Side-chain substitutions in a minibinder against a NUDIX domain-containing protein

A lysine on a helix near the target's C-terminus marked the binding site, its charged tip lying among the leucines and alanine of the same helix. The target was a NUDIX domain-containing protein from a Candidatus Saccharibacteria bacterium, and the binder had 64 residues. All structures and changes in binding were computational predictions, not measurements.

Target sequence: MVERQQVRLAVYIIFRNQEGKILFIRRHNTGWKDGEYTLPAGHVDPGETAISACIHESFEEVCLKIKPEDLRLINTTQYQKPDASEPNYINLYFECLDYEGSPRIGEPEKCDDLIWVGTNEFHTIPIIDSVLLSLKAALNNIPYSSIGFKNK

Starting binder sequence: NQELQAILTLDVYVSKFKYKTKGMKDKEKIQKIYEELKKEAKEELAKGGYTLDEIMEKYLKFLQ

Backbone model:
Amino acid sequence: MVERQQVRLAVYIIFRNQEGKILFIRRHNTGWKDGEYTLPAGHVDPGETAISACIHESFEEVCLKIKPEDLRLINTTQYQKPDASEPNYINLYFECLDYEGSPRIGEPEKCDDLIWVGTNEFHTIPIIDSVLLSLKAALNNIPYSSIGFKNK
Amino acid sequence: NQELQAILTLDVYVSKFKYKTKGMKDKEKIQKIYEELKKEAKEELAKGGYTLDEIMEKYLKFLQ
């Protein structure tokens, strides 16, 4: 029997304010990449769509209400962790330019900062490498990225 | 575009260097950070079949 590639599925949401700045949150007390910035994000649970995951993660993490029609998939990243025995990810990067509310930290036990960062200011904060690469790809109109694969 | 992704990979490492050395005056420590990040960038670019030298040339043009 041929073994099939298994992946974990995650969504990342790119929020922009009227100045075009992008919303970042800082990981805290999670045990992985703590002190580094990322986008609002989460796993897609069994039985739910990526759109559904975007909606509930946006509200849970940053207290923003969004609608499905305001989400646009702009990059898909296939990510292989450095340990090849770990499952890889399909990370779906959605942009969302319309939302209700003002962002605030929704899960303070796992997140201790929330900031707007201009696209020319990414070097001023420590952003998770794979997130920054995928974000830069999305902003440069690259719809598919792969990270961590050799010569493929 | 695989080449554009390689250029952006290098740009990520440039951003890391700028962040890690911000306000730093110790030249020896700065050099150690540079060498560490250069090694990591070389390894990551090699996974896609690129050398640092070839991507650096293209990166400098990309910045113009």
């Amino acid at each position: 029997m041929v073994e099939r590639q298994q992946v974990r599925l995650a969504v990342y949401i790119i929020f922009r304010n009227q100045e075009g700045k992008i919303l970042f949150i800082r990981r805290h007390n999670t045990g992985w990449k703590d002190g580094e910035y990322t986008l609002p994000a989460g796993h897609v649970d069994p039985g739910e769509t990526a759109i559904s995951a975007c909606i509930h993660e946006s509200f849970e993490e940053v207290c923003l209400k969004i609608k499905p029609e305001d989400l646009r998939l702009i990059n898909t990243t296939q990510y292989q962790k450095p340990d090849a025995s770990e499952p890889n990810y399909i990370n779906l990067y959605f942009e969302c330019l319309d939302y209700e509310g003002s962002p605030r930290i929704g899960e303070p036990e796992k997140c201790d900062d929330l900031i707007w960062v201009g696209t020319n200011e990414f070097h001023t904060i420590p952003i998770i490498d794979s997130v920054l690469l995928s974000l830069k790809a999305a902003l440069n109109n690259i719809p598919y990225s792969s990270i961590g694969f050799k010569n493929k | 575009n695989q080449e554009l992704q390689a250029i952006l990979t290098l740009d990520v490492y440039v951003s890391k260097f700028k962040y890690k050395t911000k306000g730093m005056k110790d030249k020896e420590k700065i050099q150690k950070i540079y060498e560490e990040l250069k090694k990591e960038a070389k390894e990551e670019l090699a996974k896609g079949g690129y050398t640092l030298d070839e991507i650096m040339e293209k990166y400098l043009k990309f910045l113009q």

That lysine was Lys136; residues numbered above 100 all belong to the target. In the starting model, the binder's first helix ran from Leu4 and Gln5, beside Ile142, to Tyr19, beside residues 123 to 126. Between them, Leu8 and Val12 lay against the Lys136 helix, while Asp11 and Lys16 formed salt bridges with Lys136 and Asp129, respectively. The second helix reached the target's tail through Lys47. Each step tested one substitution in the reference, meaning the best design so far.

Changing serine 15 to arginine in the binder gave what was likely a far poorer binder than the reference. Ser15, in the first helix, had rested against the target's His123, whereas the variant could not be placed reliably on the target. Arginine may have been too long for this spot, or its positive charge unwelcome near Lys136.

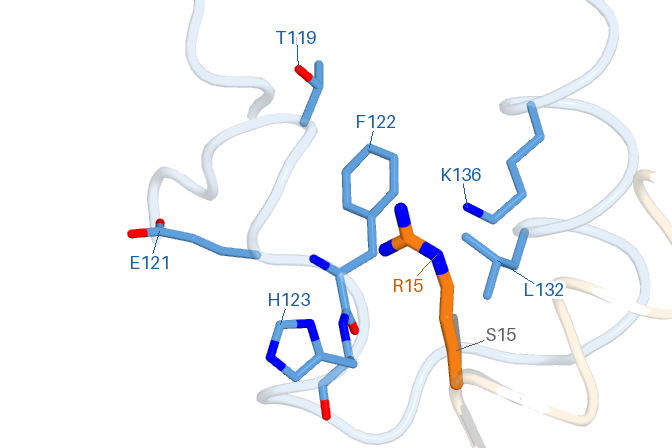
Serine 15 (gray) to arginine (orange), overlaid on the earlier pose, with target residues including His123, Leu132 and Lys136 in blue. Here and below, any dashes link polar atoms that lie close in one sampled model; some don't hold up in repeat predictions, and the text doesn't count them.

With valine 12 changed to histidine, the binder was predicted to bind much less strongly. Val12 had sat in the middle of the first helix's binding face, against the target's Asp129, Leu132, Leu133 and Lys136. No dependable bound arrangement emerged with histidine. A larger, polar ring was probably a poor match for a leucine-lined space occupied by a compact hydrocarbon.

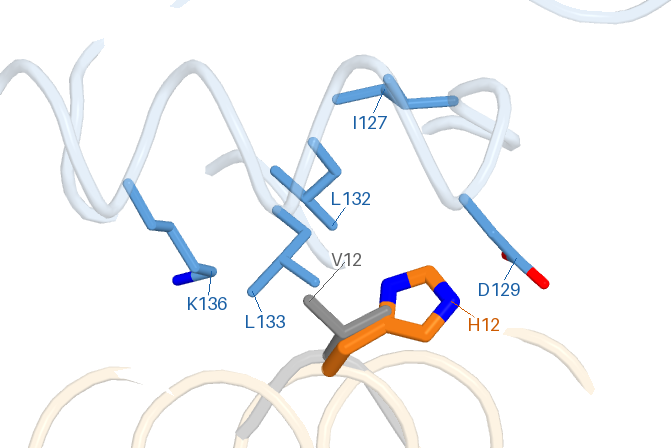
Valine 12 to histidine, overlaid on the earlier pose, with target Asp129, Leu132, Leu133 and Lys136.

Relative to the reference, changing lysine 47 to methionine made the predicted interaction stronger. Lys47 had lain against the target's Lys150 and made a backbone-to-backbone hydrogen bond with Asn151. Methionine kept both and also reached Gly148 and Phe149. Its uncharged, flexible chain plausibly settled more readily on the tail, without setting one positive charge beside another. This variant became the reference.

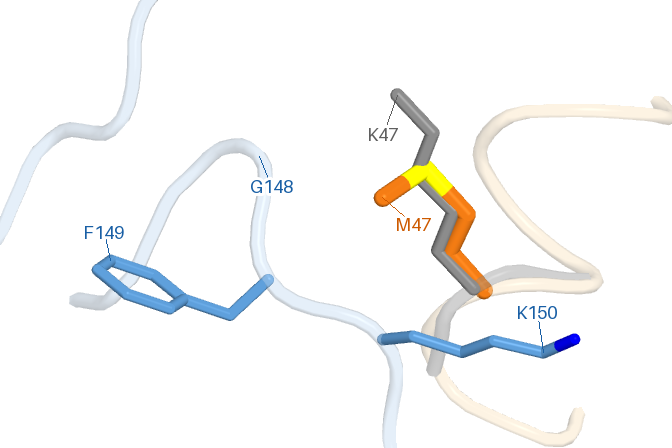
Lysine 47 to methionine, with target Gly148, Phe149 and Lys150.

Changing threonine 9 to isoleucine left the binder likely on par with the reference. Thr9, in the first helix, had only grazed the target's Leu133, and isoleucine made fuller contact with it. Although the two hydrocarbon side chains were chemically well matched, the added contact brought no evident benefit, and threonine was retained.

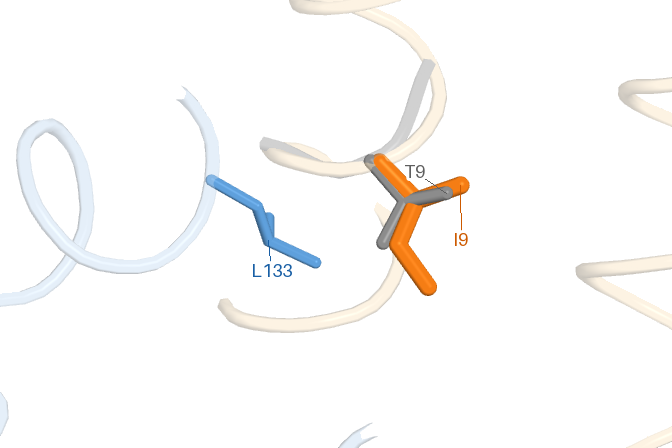
Threonine 9 to isoleucine, with target Leu133.

With serine 15 changed to aspartate, the binder was expected to bind more strongly. Aspartate preserved the serine's contact with the target's His123 and added a salt bridge to Lys136. Together with the arginine result, this suggested that the position suited a short side chain and benefited from a negative charge near the lysine. The new reference carried Asp15 and Met47.

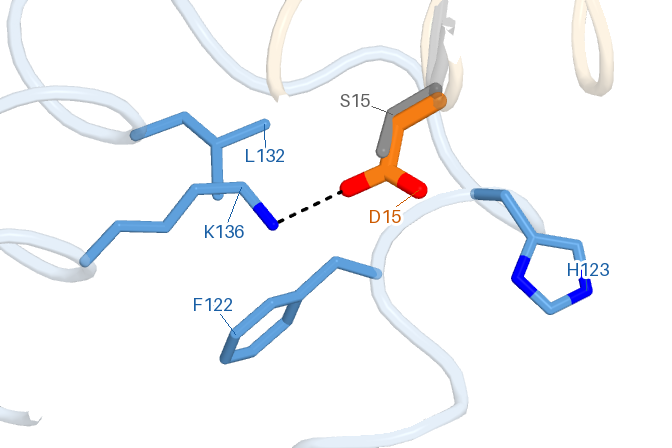
Serine 15 to aspartate, with target Phe122, His123, Leu132 and Lys136.

Changing lysine 22 to serine made the modelled interaction neither stronger nor weaker. The position lay in the loop after the binder's first helix, and neither residue made lasting contact with the target. Length and charge seemed to matter little there, and the reference stood.

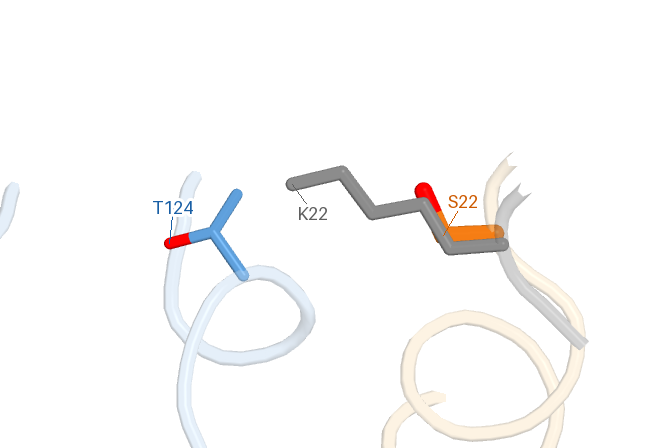
Lysine 22 to serine, with target Thr124.

Changing leucine 8 to alanine produced what was likely a much poorer binder. Leu8 had covered the target's Lys136, Ala137 and Asn140, whereas alanine only brushed Leu133 and Lys136. Elsewhere, binder Met47 lost its contact with Phe149, and Tyr19 regained one with His123. A methyl group was probably too small to fill the space that leucine had occupied against the target helix.

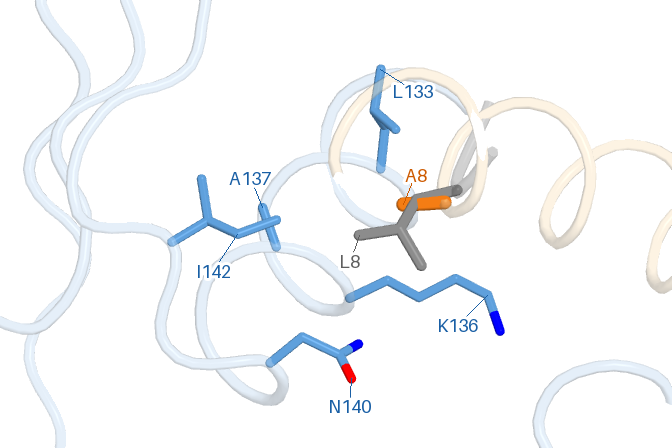
Leucine 8 to alanine, with target Leu133, Lys136, Ala137, Asn140 and Ile142.

With glycine 49 changed to isoleucine, the binder was predicted to bind far less strongly. Gly49, in the loop after the second helix, had lightly touched the target's Asn151; isoleucine made no persistent contact. Binder Gln5 also shifted, meeting Ile142 and trading its hydrogen bond to Ser145 for one to the Tyr144 backbone. These changes hardly explained so large a loss, but glycine permits backbone turns that a branched residue resists, and the loop may have needed one.

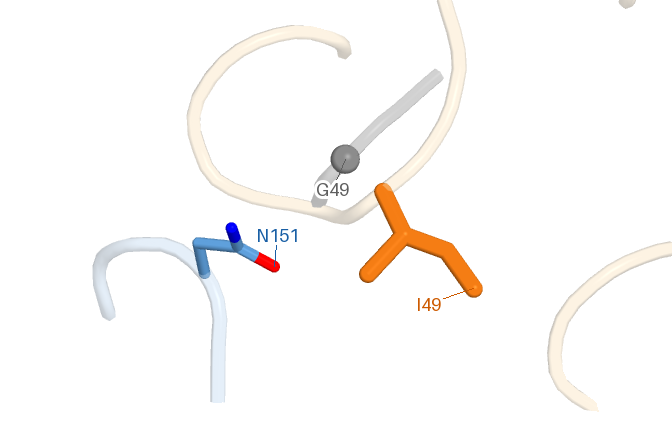
Glycine 49 to isoleucine, with target Asn151.

Relative to the reference, changing glutamate 44 to glutamine left the computed interaction about the same. Glu44, in the second helix, had made glancing contact with the target's Leu133 and Ile147. Glutamine did not maintain it, and binder Glu40 came close to the like-charged Asp129. Removing this peripheral charge offered no apparent advantage, so glutamate stayed.

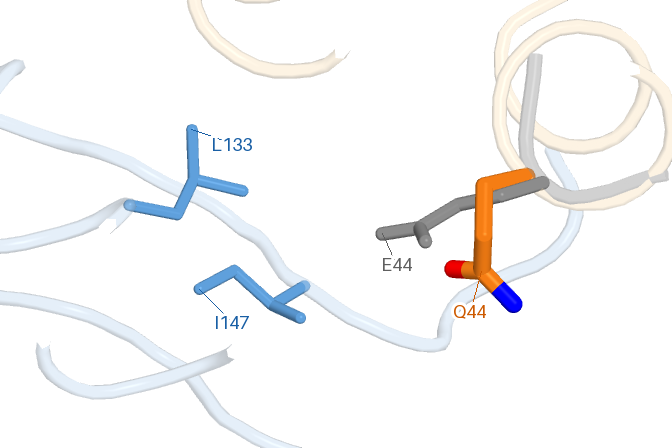
Glutamate 44 to glutamine, with target Leu133 and Ile147.

Changing glycine 49 to tyrosine yielded a binder likely far poorer than the reference. Tyrosine lost the glycine's slight contact with the target's Asn151 and found no stable replacement, and the backbone hydrogen bond between binder Met47 and Asn151 disappeared. As with isoleucine, a bulky residue may have distorted the turn that presented the end of the second helix to the target.

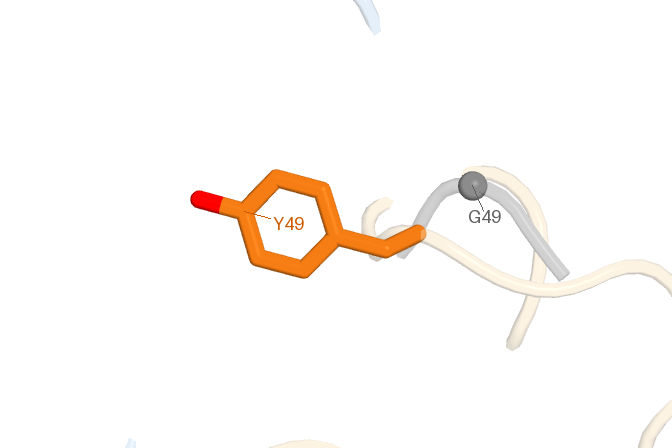
Glycine 49 to tyrosine, with no target residue near enough to be drawn.

With asparagine 1 changed to serine, the binder was expected to bind about as strongly as before. The N-terminal asparagine had skimmed the target's Ile142 and Pro143, and serine skimmed only Ile142. Exchanging small polar residues at a chain end probably disturbed little, and the substitution was not kept.

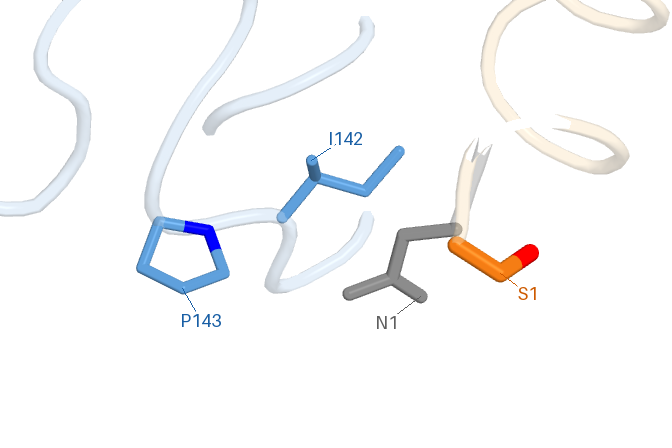
Asparagine 1 to serine, with target Ile142 and Pro143.

Changing glutamine 5 to glutamate neither strengthened nor weakened the predicted interaction. In the reference, Gln5 lay against the target's Ser145 and hydrogen-bonded to it. Glutamate did the same and also contacted Ile142. The two residues have nearly the same shape and both accept hydrogen bonds, which could explain their equivalence. Glutamine remained in the reference.

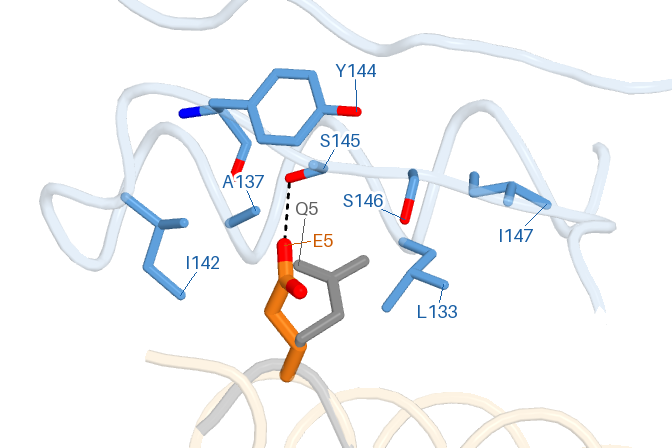
Glutamine 5 to glutamate, with target residues including Ile142, Tyr144 and Ser145.

Changing leucine 8 to glutamate gave what was likely a far poorer binder. The leucine's contacts with the target's Lys136, Ala137 and Asn140 gave way to a complex too uncertain to interpret. Although Lys136 offered an opposite charge, this position probably required a nonpolar side chain, since burying a carboxylate means stripping away its water.

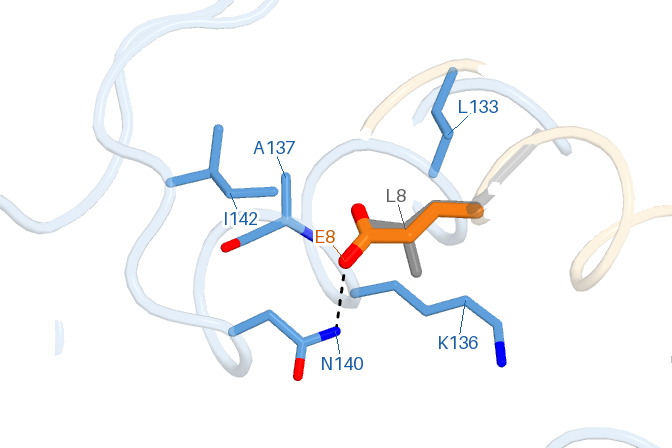
Leucine 8 to glutamate, with target Leu133, Lys136, Ala137, Asn140 and Ile142.

With glutamine 2 changed to serine, the binder was predicted to hold the target about equally well. Gln2, at the start of the first helix, had only just reached the target's Asn151, and the shorter serine had no consistent contact. That marginal encounter seemed dispensable, and the reference was unchanged.

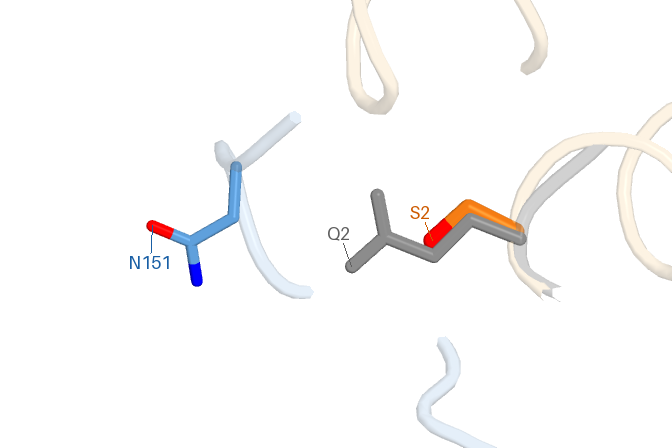
Glutamine 2 to serine, with target Asn151.

Relative to the reference, changing leucine 8 to tryptophan made the modelled interaction much weaker. Tryptophan still met the target's Lys136 and Asn140 but lost Ala137. Meanwhile, binder Gln5 gained a hydrogen bond to the Ser146 backbone and Tyr19 contacted His123, hinting that the helix had shifted to accommodate the ring. Taken with alanine and glutamate, this suggested that position 8 depended on fit as well as hydrophobicity.

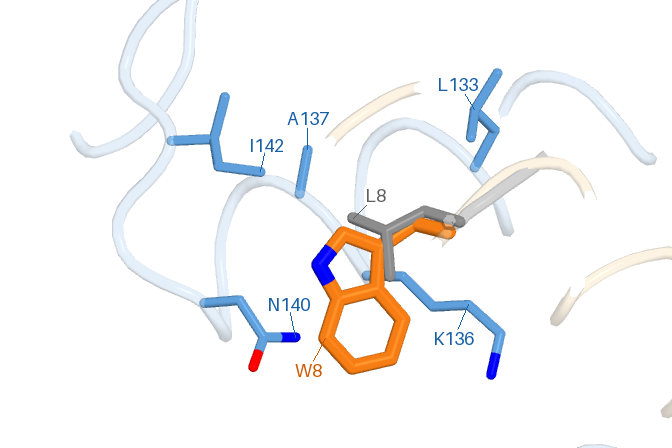
Leucine 8 to tryptophan, with target Leu133, Lys136, Ala137, Asn140 and Ile142.

Changing glutamine 5 to phenylalanine produced what was likely a better binder than the reference. The ring gave up the hydrogen bond to the target's Ser145 but stayed against that residue and extended to Leu133, Ala137, Ile142 and Ile147. Binder Leu8 lost its contact with Ala137. Covering this largely hydrophobic patch between the target's helix and strand apparently outweighed both losses. Phe5 joined Asp15 and Met47 in the reference.

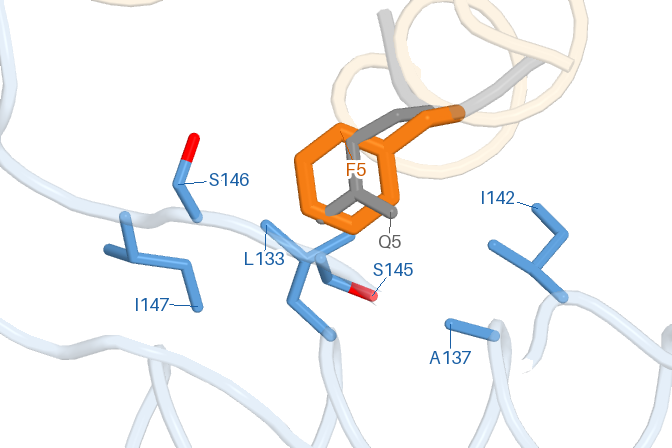
Glutamine 5 to phenylalanine, with target Leu133, Ala137, Ile142, Ser145 and Ile147.

With lysine 16 changed to arginine, the binder was expected to bind about as strongly as the reference. Lys16, in the first helix, had both leaned on the target's Asp129 and formed a salt bridge with it; arginine kept only the salt bridge. Either positive group appeared adequate, and lysine was retained.

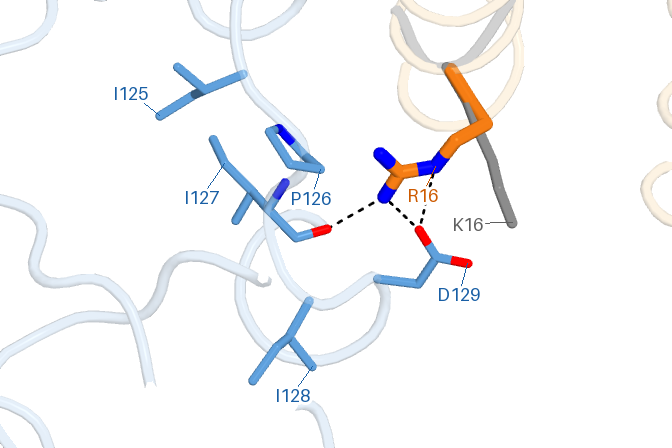
Lysine 16 to arginine, with Asp129 and the preceding target residues from Ile125.

Changing phenylalanine 5 to alanine made the predicted interaction weaker. Where the ring had spanned the target's Leu133, Ala137, Ile142, Ser145 and Ile147, alanine made only faint contact with Leu133 and Ile142, and binder Asn1 lost its contact with Ile142. This supported the inference that the advantage of phenylalanine came from filling the patch. The reference kept Phe5.

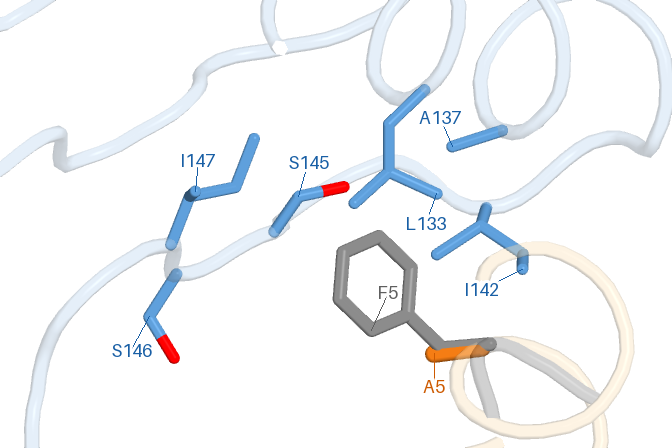
Phenylalanine 5 to alanine, with target Leu133, Ala137, Ile142, Ser145 and Ile147.

The best design overall combined glutamine 5 to phenylalanine, serine 15 to aspartate and lysine 47 to methionine. Its interface was modelled with confidence, and it was predicted to bind far better than the starting design.

Final binder sequence: NQELFAILTLDVYVDKFKYKTKGMKDKEKIQKIYEELKKEAKEELAMGGYTLDEIMEKYLKFLQ

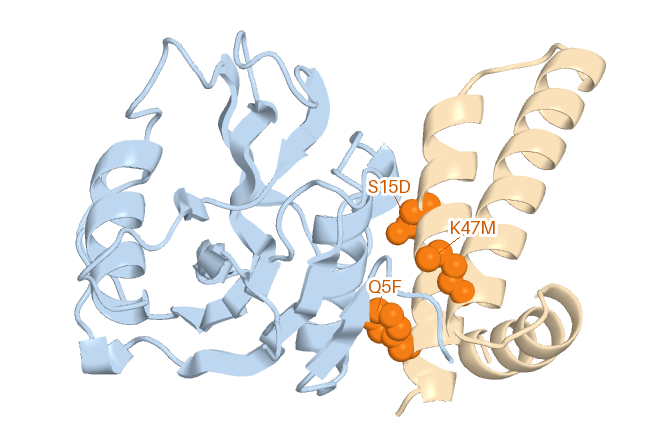
The final complex, with the target in pale blue, the binder in pale orange and the side chains that differ from the start as orange spheres.

The predictions favored a closely fitted nonpolar face on the binder's first helix: an aromatic ring at position 5 over the target's Leu133, Ala137, Ile142 and Ile147, leucine at 8 against Lys136 and Asn140, and a compact valine at 12 against Leu132 and Leu133. Around it they favored complementary charges, with aspartate at 15 joining Asp11 at Lys136, and lysine or arginine at 16 facing Asp129. At the target's tail they preferred methionine to lysine at binder position 47, and glycine in the turn at 49. Binder Leu4, Asp11, Lys18 and Tyr19 also formed part of the interface, but alternatives were not tested.

The substitutions tried at binder positions 1, 2, 9, 22 and 44 made little predicted difference. The models argued against alanine at 5, a much smaller, larger or charged residue at 8, a polar ring at 12, a long positive side chain at 15, and bulk at 49.